Student: The target is a RidA family protein from an unclassified Streptomyces.

Target sequence: MTEKITRLNPEQLHATPGYHHITVVEAGRTAYLAGQCPLDRNGDLVGPGSLETQVDQVVANALTALAAANAQPQHVVRSVIYVRSDERDVLGAAWHRLTDSALGPAFTTASTLLGVSQLGFAGQLVELDLTVALPD

Starting minibinder: NEDDEGLSEEEQNERAIEQFIKAMTKRLAEILEAAAQGEGEEAEKQFEESLDILMLQATAFMAIMKAALAQQQ

Predicted complex (target, then binder):
Amino acid sequence: MTEKITRLNPEQLHATPGYHHITVVEAGRTAYLAGQCPLDRNGDLVGPGSLETQVDQVVANALTALAAANAQPQHVVRSVIYVRSDERDVLGAAWHRLTDSALGPAFTTASTLLGVSQLGFAGQLVELDLTVALPD
Amino acid sequence: NEDDEGLSEEEQNERAIEQFIKAMTKRLAEILEAAAQGEGEEAEKQFEESLDILMLQATAFMAIMKAALAQQQ
Repeated sequence: MTEKITRLNPEQLHATPGYHHITVVEAGRTAYLAGQCPLDRNGDLVGPGSLETQVDQVVANALTALAAANAQPQHVVRSVIYVRSDERDVLGAAWHRLTDSALGPAFTTASTLLGVSQLGFAGQLVELDLTVALPD
Repeated sequence: NEDDEGLSEEEQNERAIEQFIKAMTKRLAEILEAAAQGEGEEAEKQFEESLDILMLQATAFMAIMKAALAQQQ
């Protein structure tokens, strides 16, 4: 009956599109995932010029990392989404594709969506930074 | 959008599985529709790439589920 992860949206704060303003985590082990990038196993960019394809590859990589950490998408307690764009519609497209994906439960906790001028790999349009509260 | 207030761990697991099934079904339908509208080598390459990525997602999610079941036992 003990809830390890609690999501809160105080009525005094604006309604959110799926994420929560506050995520409270009981003591336990925490995994910090490195930024997940749209690279394949060989380190090559997947989907040059395609935000949609790059988001899909990042989802696959994040799910793979979660599997390796013995965690599930709903155990993500903090996410930061970096999108290389100064256009709000592009940021929104990335958000919706992520929340509609198999990784969607990861975006129900505390989350930040940012447009940035550059990311670390050539041609990279998206990066995902996840913090995980490990089960047990 | 419904808040996740008060959901048990089991209910959250069920919602995650439902989200996975819904996401895979929707994405596969999109891939098949795009392939039906496309022609030529570029369309074939895009179809294969999209399926490969979808397969990676499915493989990873199944690994997540296998690990979760082993942990509960």

Tutor: Every structure and binding outcome here is computed rather than measured.

Student: The first variant has binder mutations E5N and Q71R. Loop residue E5 has no steady contact, and Q71, on helix 2, grazes target N70, P135 and D136. Is it predicted to bind more strongly or weakly than the starting design?

Tutor: Neither, about on par, so the start remains the incumbent. N5 hydrogen-bonds to the backbone of target R7, and R71 to that of N70. Binder Q12 loses its bond to R7, which may offset these gains.

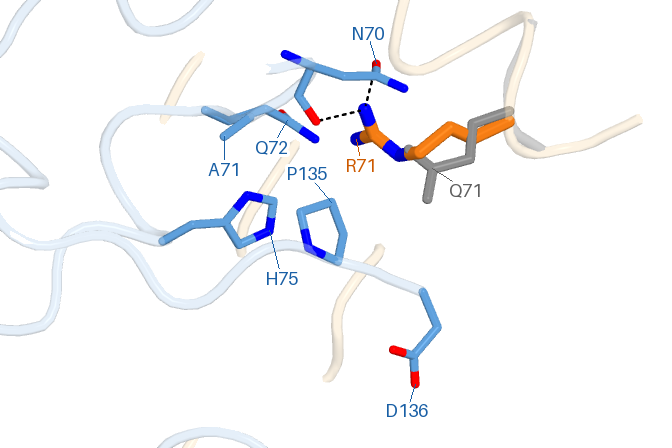
Q71R near target N70, P135 and D136, with the old side chain gray, the new one orange and target residues blue. The close-ups each come from a single predicted structure, whose polar contacts are dashed; the text follows the consensus of the predictions, so the two can differ.

Student: How does pairing Q71R with A67Q change predicted affinity? Binder A67 only brushes target N70.

Tutor: It probably leaves it unchanged. Q67 bonds to the backbone of target A67, and R71 to N70, but exposed hydrogen bonds may gain little over bonds to water. Neither mutation is kept.

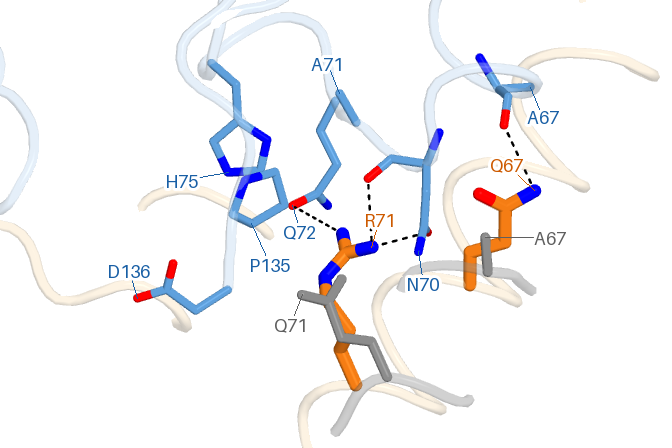
A67Q and Q71R near target A67, N70 and P135.

Student: Q19, on helix 1, bonds to the target backbone at T99, D100 and S101, while A68 skims target Q72. How do Q19F and A68L affect the computed favourability of binding?

Tutor: It goes down. L68 still hardly touches, and F19 rests on target G104 and P105. A phenyl ring cannot replace the amide's hydrogen bonds, a likely cost.

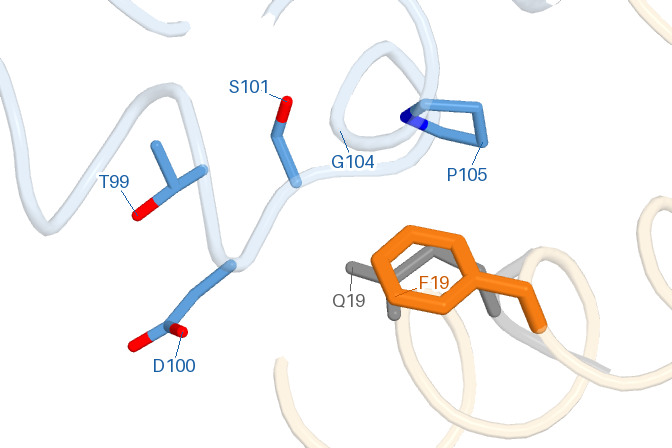
Q19F beside target T99, D100, S101 and P105.

Student: How would A16T, I64S and Q71R change modelled engagement? A16 grazes target Q74 and P105, I64 lies against L63, L66, A67 and Q72, and Q71 has its faint contacts.

Tutor: They strengthen it, giving a new incumbent. T16 packs against target P73, Q74 and P105 and bonds to Q74. S64 bonds to Q72 and the A71 backbone, and R71 also bonds to Q72. Small hydroxyl side chains seem to suit this polar loop, though no mutation earns the credit alone.

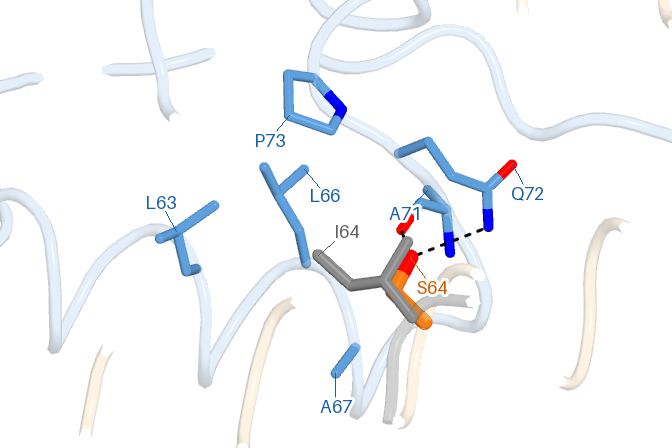
I64S among target L63, A67, A71 and Q72.

Student: A23 now sits against target S101 and A102, and R71 meets Q72 and P135. Could A23Y with R71L give a tighter predicted hold?

Tutor: No, a looser one. Y23 finds no new partners, and L71 has no steady contact. Crowding at 23 or losing the arginine's bond could be responsible.

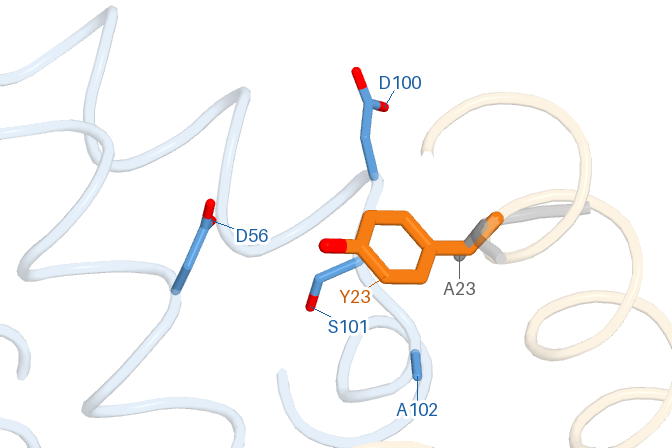
A23Y beside target D100, S101 and A102.

Student: Next are L56M, Q57M and A63R. Binder L56 and A63 barely reach the target helix, while binder Q57 bonds to its D56 backbone and packs against V59, A60 and L63. Is this a stronger or weaker predicted binder?

Tutor: Weaker. M56 meets target A60 and N61, and R63 finds no lasting partner. M57 keeps the packing but loses the hydrogen bond, which may matter more than the added nonpolar contact.

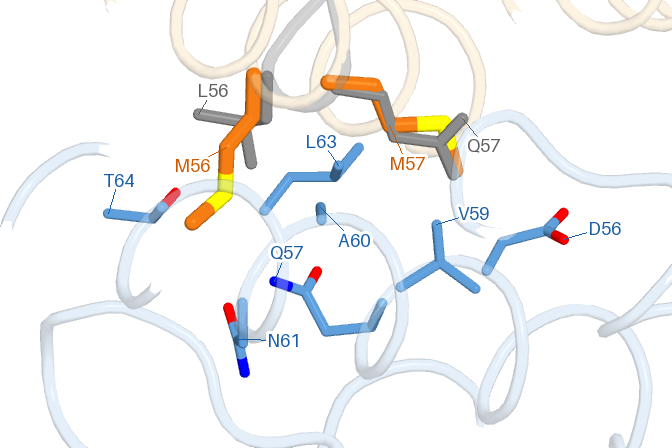
L56M and Q57M along target D56, V59, A60, N61 and L63.

Student: How do N1S, D3S and Q19H change expected affinity? N1 has no stable partner, D3 brushes target N9 and H20, and Q19 has its backbone bonds.

Tutor: They probably leave it unchanged, and the incumbent stays. Neither serine settles on the target. H19 keeps a bond to the target S101 backbone and packs against G104 and P105, so a ring that can donate a hydrogen bond seems tolerable.

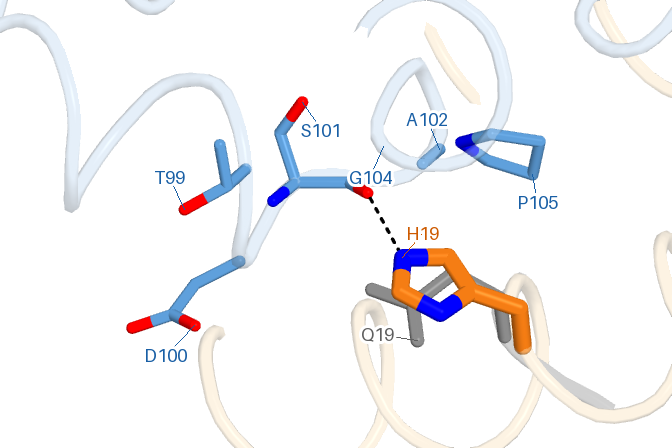
Q19H beside target S101, G104 and P105.

Student: Q12 just reaches target Q74, and A23 rests on S101 and A102. What do Q12Y and A23L do to the computed favourability of binding?

Tutor: It falls sharply. Y12 packs against Q74, and L23 keeps alanine's partners. The binder's D4 salt bridge to R7 and its N13 bond to Q74 disappear, suggesting that the extra bulk shifts helix 1.

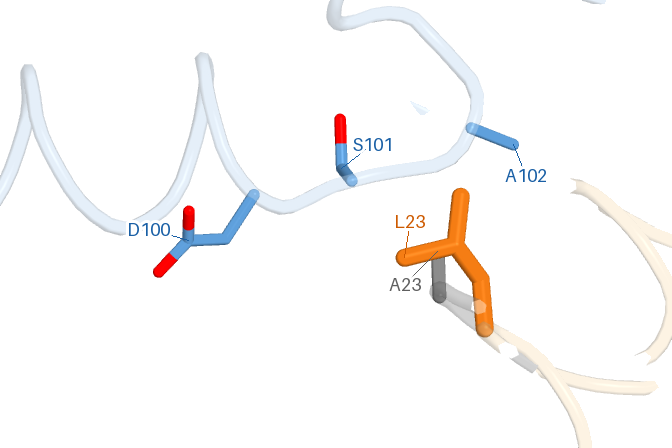
A23L against target D100, S101 and A102.

Student: How would E2T, F20Q and E49T change predicted engagement? E2 has no steady contact, F20 skims target A102, and E49 grazes V46, G47 and T53.

Tutor: They weaken it. The threonines contribute little contact. Q20 meets target P73 and A102, but binder Q19 loses all three backbone bonds. Perhaps F20 helps position its neighbour.

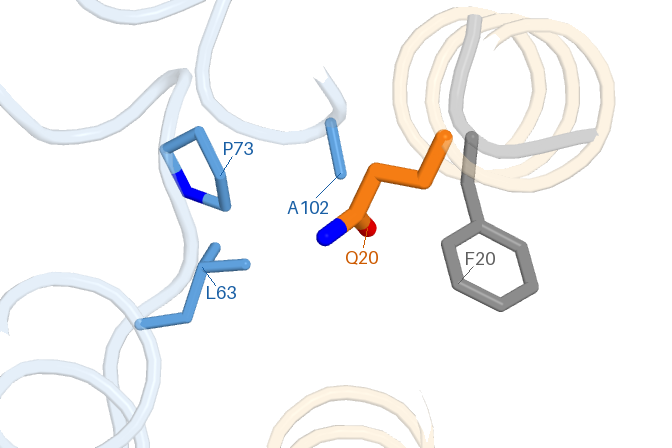
F20Q near target L63, P73 and A102.

Student: Could A23T, E49T and A60L tighten the modelled hold? A23 and E49 sit as before, and binder A60 nestles against target L63 and T64.

Tutor: No, it is far looser, with no reliable bound arrangement to read contacts from. Enlarging two alanines that face the target may prevent the helices from seating.

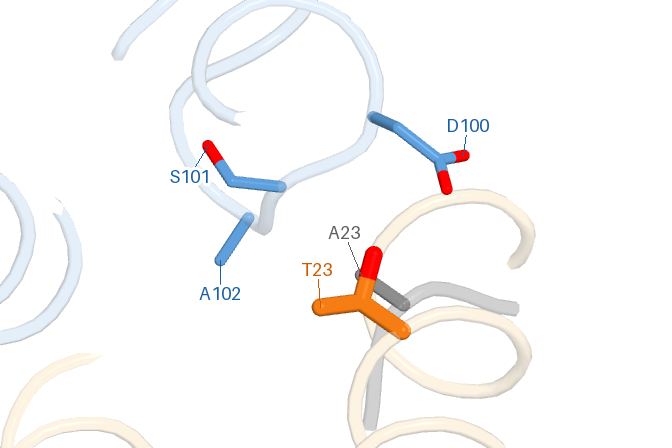
A23T by target D100, S101 and A102.

Student: D4 forms a salt bridge with target R7, E49 touches lightly, and S64 bonds to A71 and Q72. Do D4Y, E49L and S64R make a stronger or weaker predicted binder?

Tutor: Much weaker, and again its placement is uncertain. A long arginine may not fit where serine tucks against the target loop, but that is only an inference.

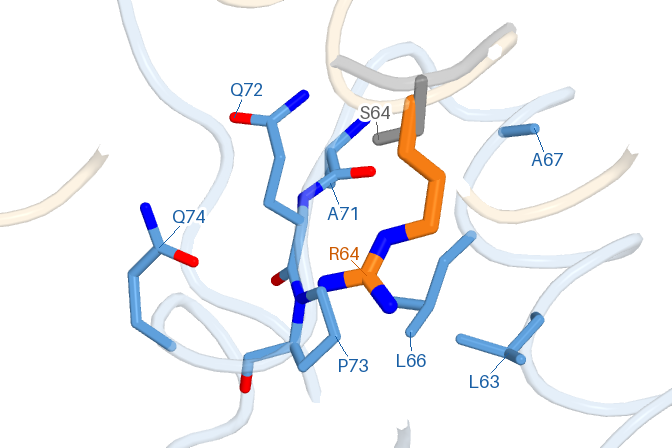
S64R near target A67, A71 and Q72, with the variant laid onto the earlier design's pose.

Student: How does D4Y with E5N change predicted affinity? D4 has that salt bridge, and E5 brushes target E3.

Tutor: It probably raises it, and this becomes the incumbent. Y4 spreads across target R7, Q74 and P105, N5 bonds to the R7 backbone, and the backbone of binder D3 bonds to R7 too. The broad ring plausibly repays the lost salt bridge. E5N brought no gain alongside Q71R earlier, which hints at tyrosine's importance without isolating it.

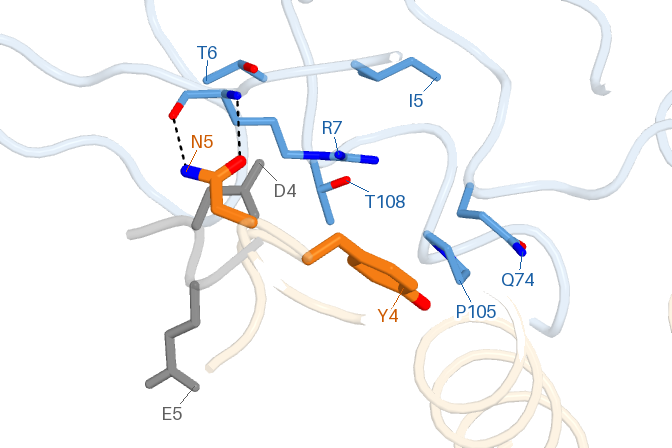
D4Y and E5N near target R7, Q74 and P105, with the old binder laid onto the new pose.

Student: Binder A60 packs against target L63 and T64, and A68 now against Q72. How do A60L and A68L affect the computed favourability of binding?

Tutor: It drops steeply. L68 adds target H75 and P135, while L60 keeps the same partners. Binder D3 and Q19 each lose a hydrogen bond, so the leucines may be wedging the binder out of position.

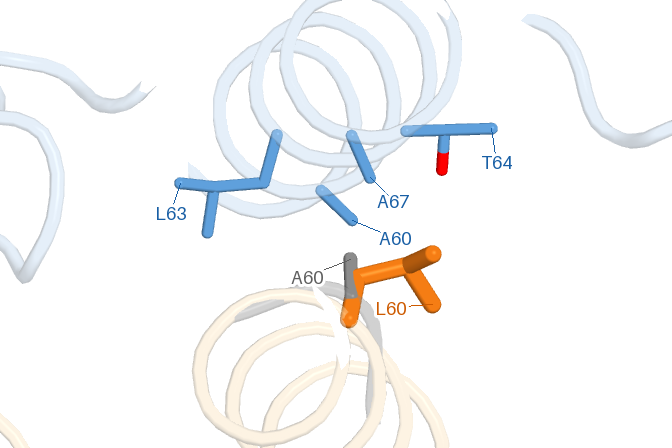
A60L against target A60, L63 and T64.

Student: How would Y4L, A23F and I53N change modelled engagement? Y4 covers target R7, Q74 and P105, A23 touches S101, and I53 touches D56.

Tutor: They weaken it greatly. L4 retains only R7, and F23 adds A102. N53 bonds to the target D56 backbone, but binder Q57 stops doing so. Lost aromatic coverage and crowding at 23 are both plausible causes.

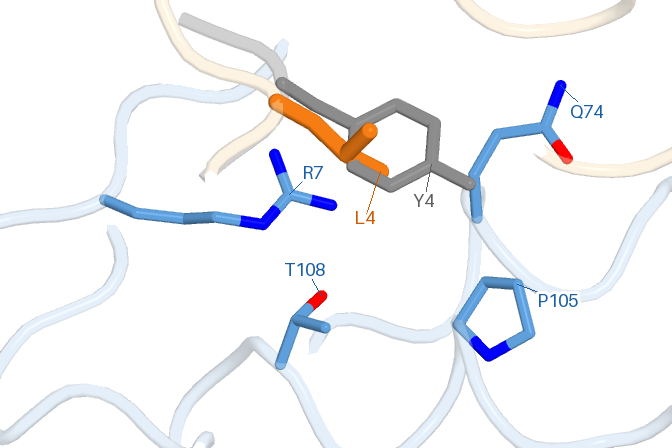
Y4L near target R7, Q74 and P105.

Student: N5 bonds to the target R7 backbone, and E49 rests on T53. Could N5D and E49T give a tighter predicted hold?

Tutor: No, the hold stays similar, so neither is kept. D5 retains the bond and adds a salt bridge to R7, while binder D3 loses its R7 contacts, perhaps an even trade. T49 only skims the target, so that position seems to matter little.

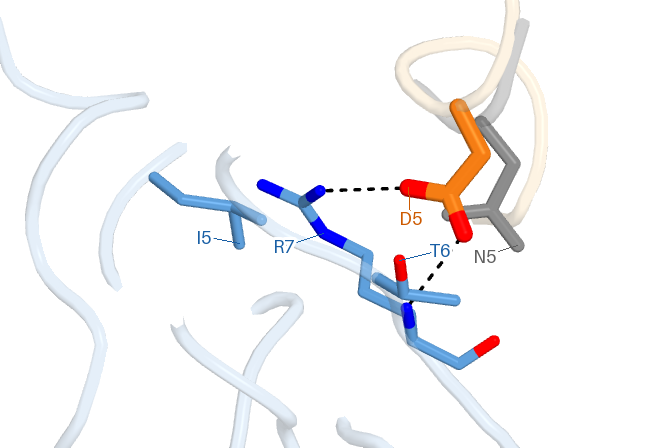
N5D beside target I5, T6 and R7.

Student: Q12 grazes target Q74, A23 touches S101, and R71 bonds to N70 and Q72 and packs against P135. Is the Q12R, A23M, R71W variant predicted to be stronger or weaker?

Tutor: Far weaker. R12 forms a salt bridge with target E3 and M23 adds A102, but W71 has no stable contact, and binder Y4 leaves Q74. Lost bonds at 71 and bulk at 23 may both contribute.

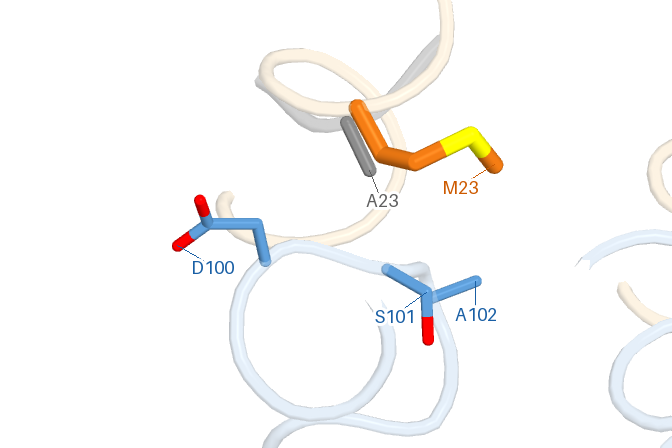
A23M beside target D100, S101 and A102.

Student: How do A23V, R27Q and A60H change expected affinity? The binder alanines meet target S101, L63 and T64. R27 forms a salt bridge with target D56, though it lies near positively charged R97.

Tutor: They probably lower it. V23 adds target D100 and A102, and H60 bonds to T64, but Q27 gives up the salt bridge. That loss, or crowding where the alanines were, could outweigh the gains.

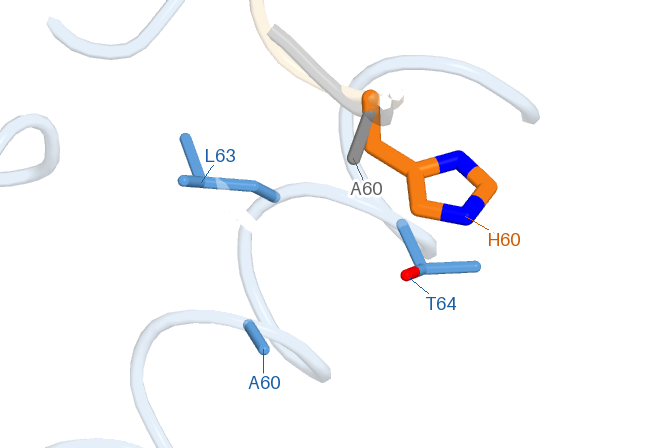
A60H against target A60, L63 and T64.

Student: With Q12 grazing target Q74 and R71 bonded to N70 and Q72, what do Q12K and R71S do to the computed favourability of binding?

Tutor: It goes down. K12 pairs with target E3, but binder D3 loses R7 and Y4 loses Q74, as in the Q12R variant. S71 has no steady partner and is presumably too short. Either mutation could be the cause.

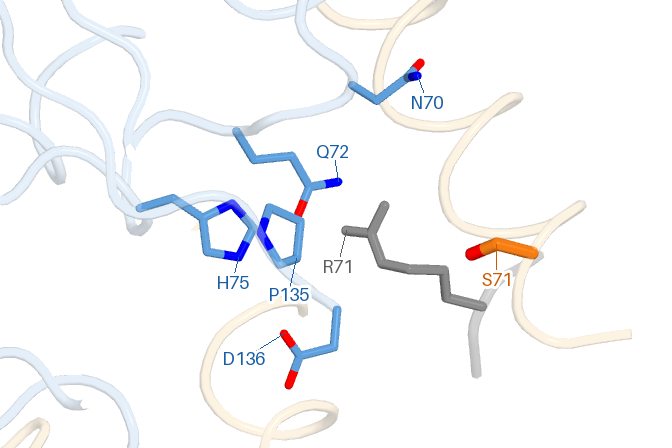
R71S near target N70, Q72 and P135.

Student: Which design is best overall?

Tutor: The incumbent carrying D4Y, E5N, A16T, I64S and Q71R. It is predicted to bind better than the start, with a confidently modelled interface.

Final sequence: NEDYNGLSEEEQNERTIEQFIKAMTKRLAEILEAAAQGEGEEAEKQFEESLDILMLQATAFMASMKAALARQQ

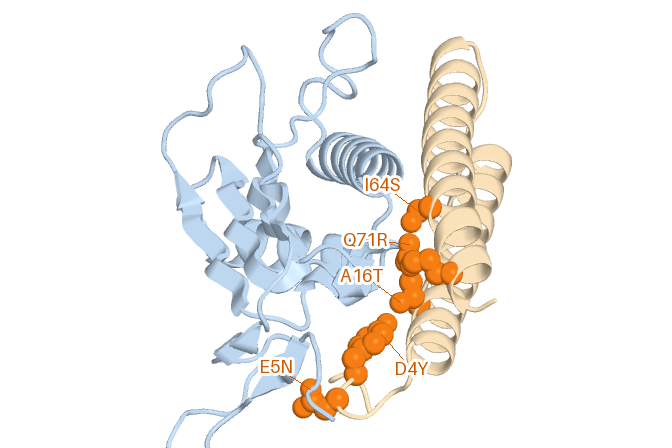
The final complex, with the target pale blue, the binder pale orange and side chains that differ from the start as orange spheres.

Student: What does this target want from a binder?

Tutor: The predictions favor tyrosine at binder position 4, spanning target R7, Q74 and P105, with asparagine or aspartate at 5 for the R7 backbone. On helix 1, they favor N13 and T16 bonding to target Q74, a hydrogen-bond donor at 19 for the backbone around S101, and positive K26 and R27 facing D100 and D56. On helix 2, they favor glutamine at 57 for the target D56 backbone, with serine at 64 and arginine at 71 around target Q72.

They argue against enlarging binder A23 or A60, removing hydrogen-bonding ability at 19 or 57, and replacing F20 or R71. Mutations always came in groups, so these preferences are inferences, and extra contacts alone often fail to improve predicted binding.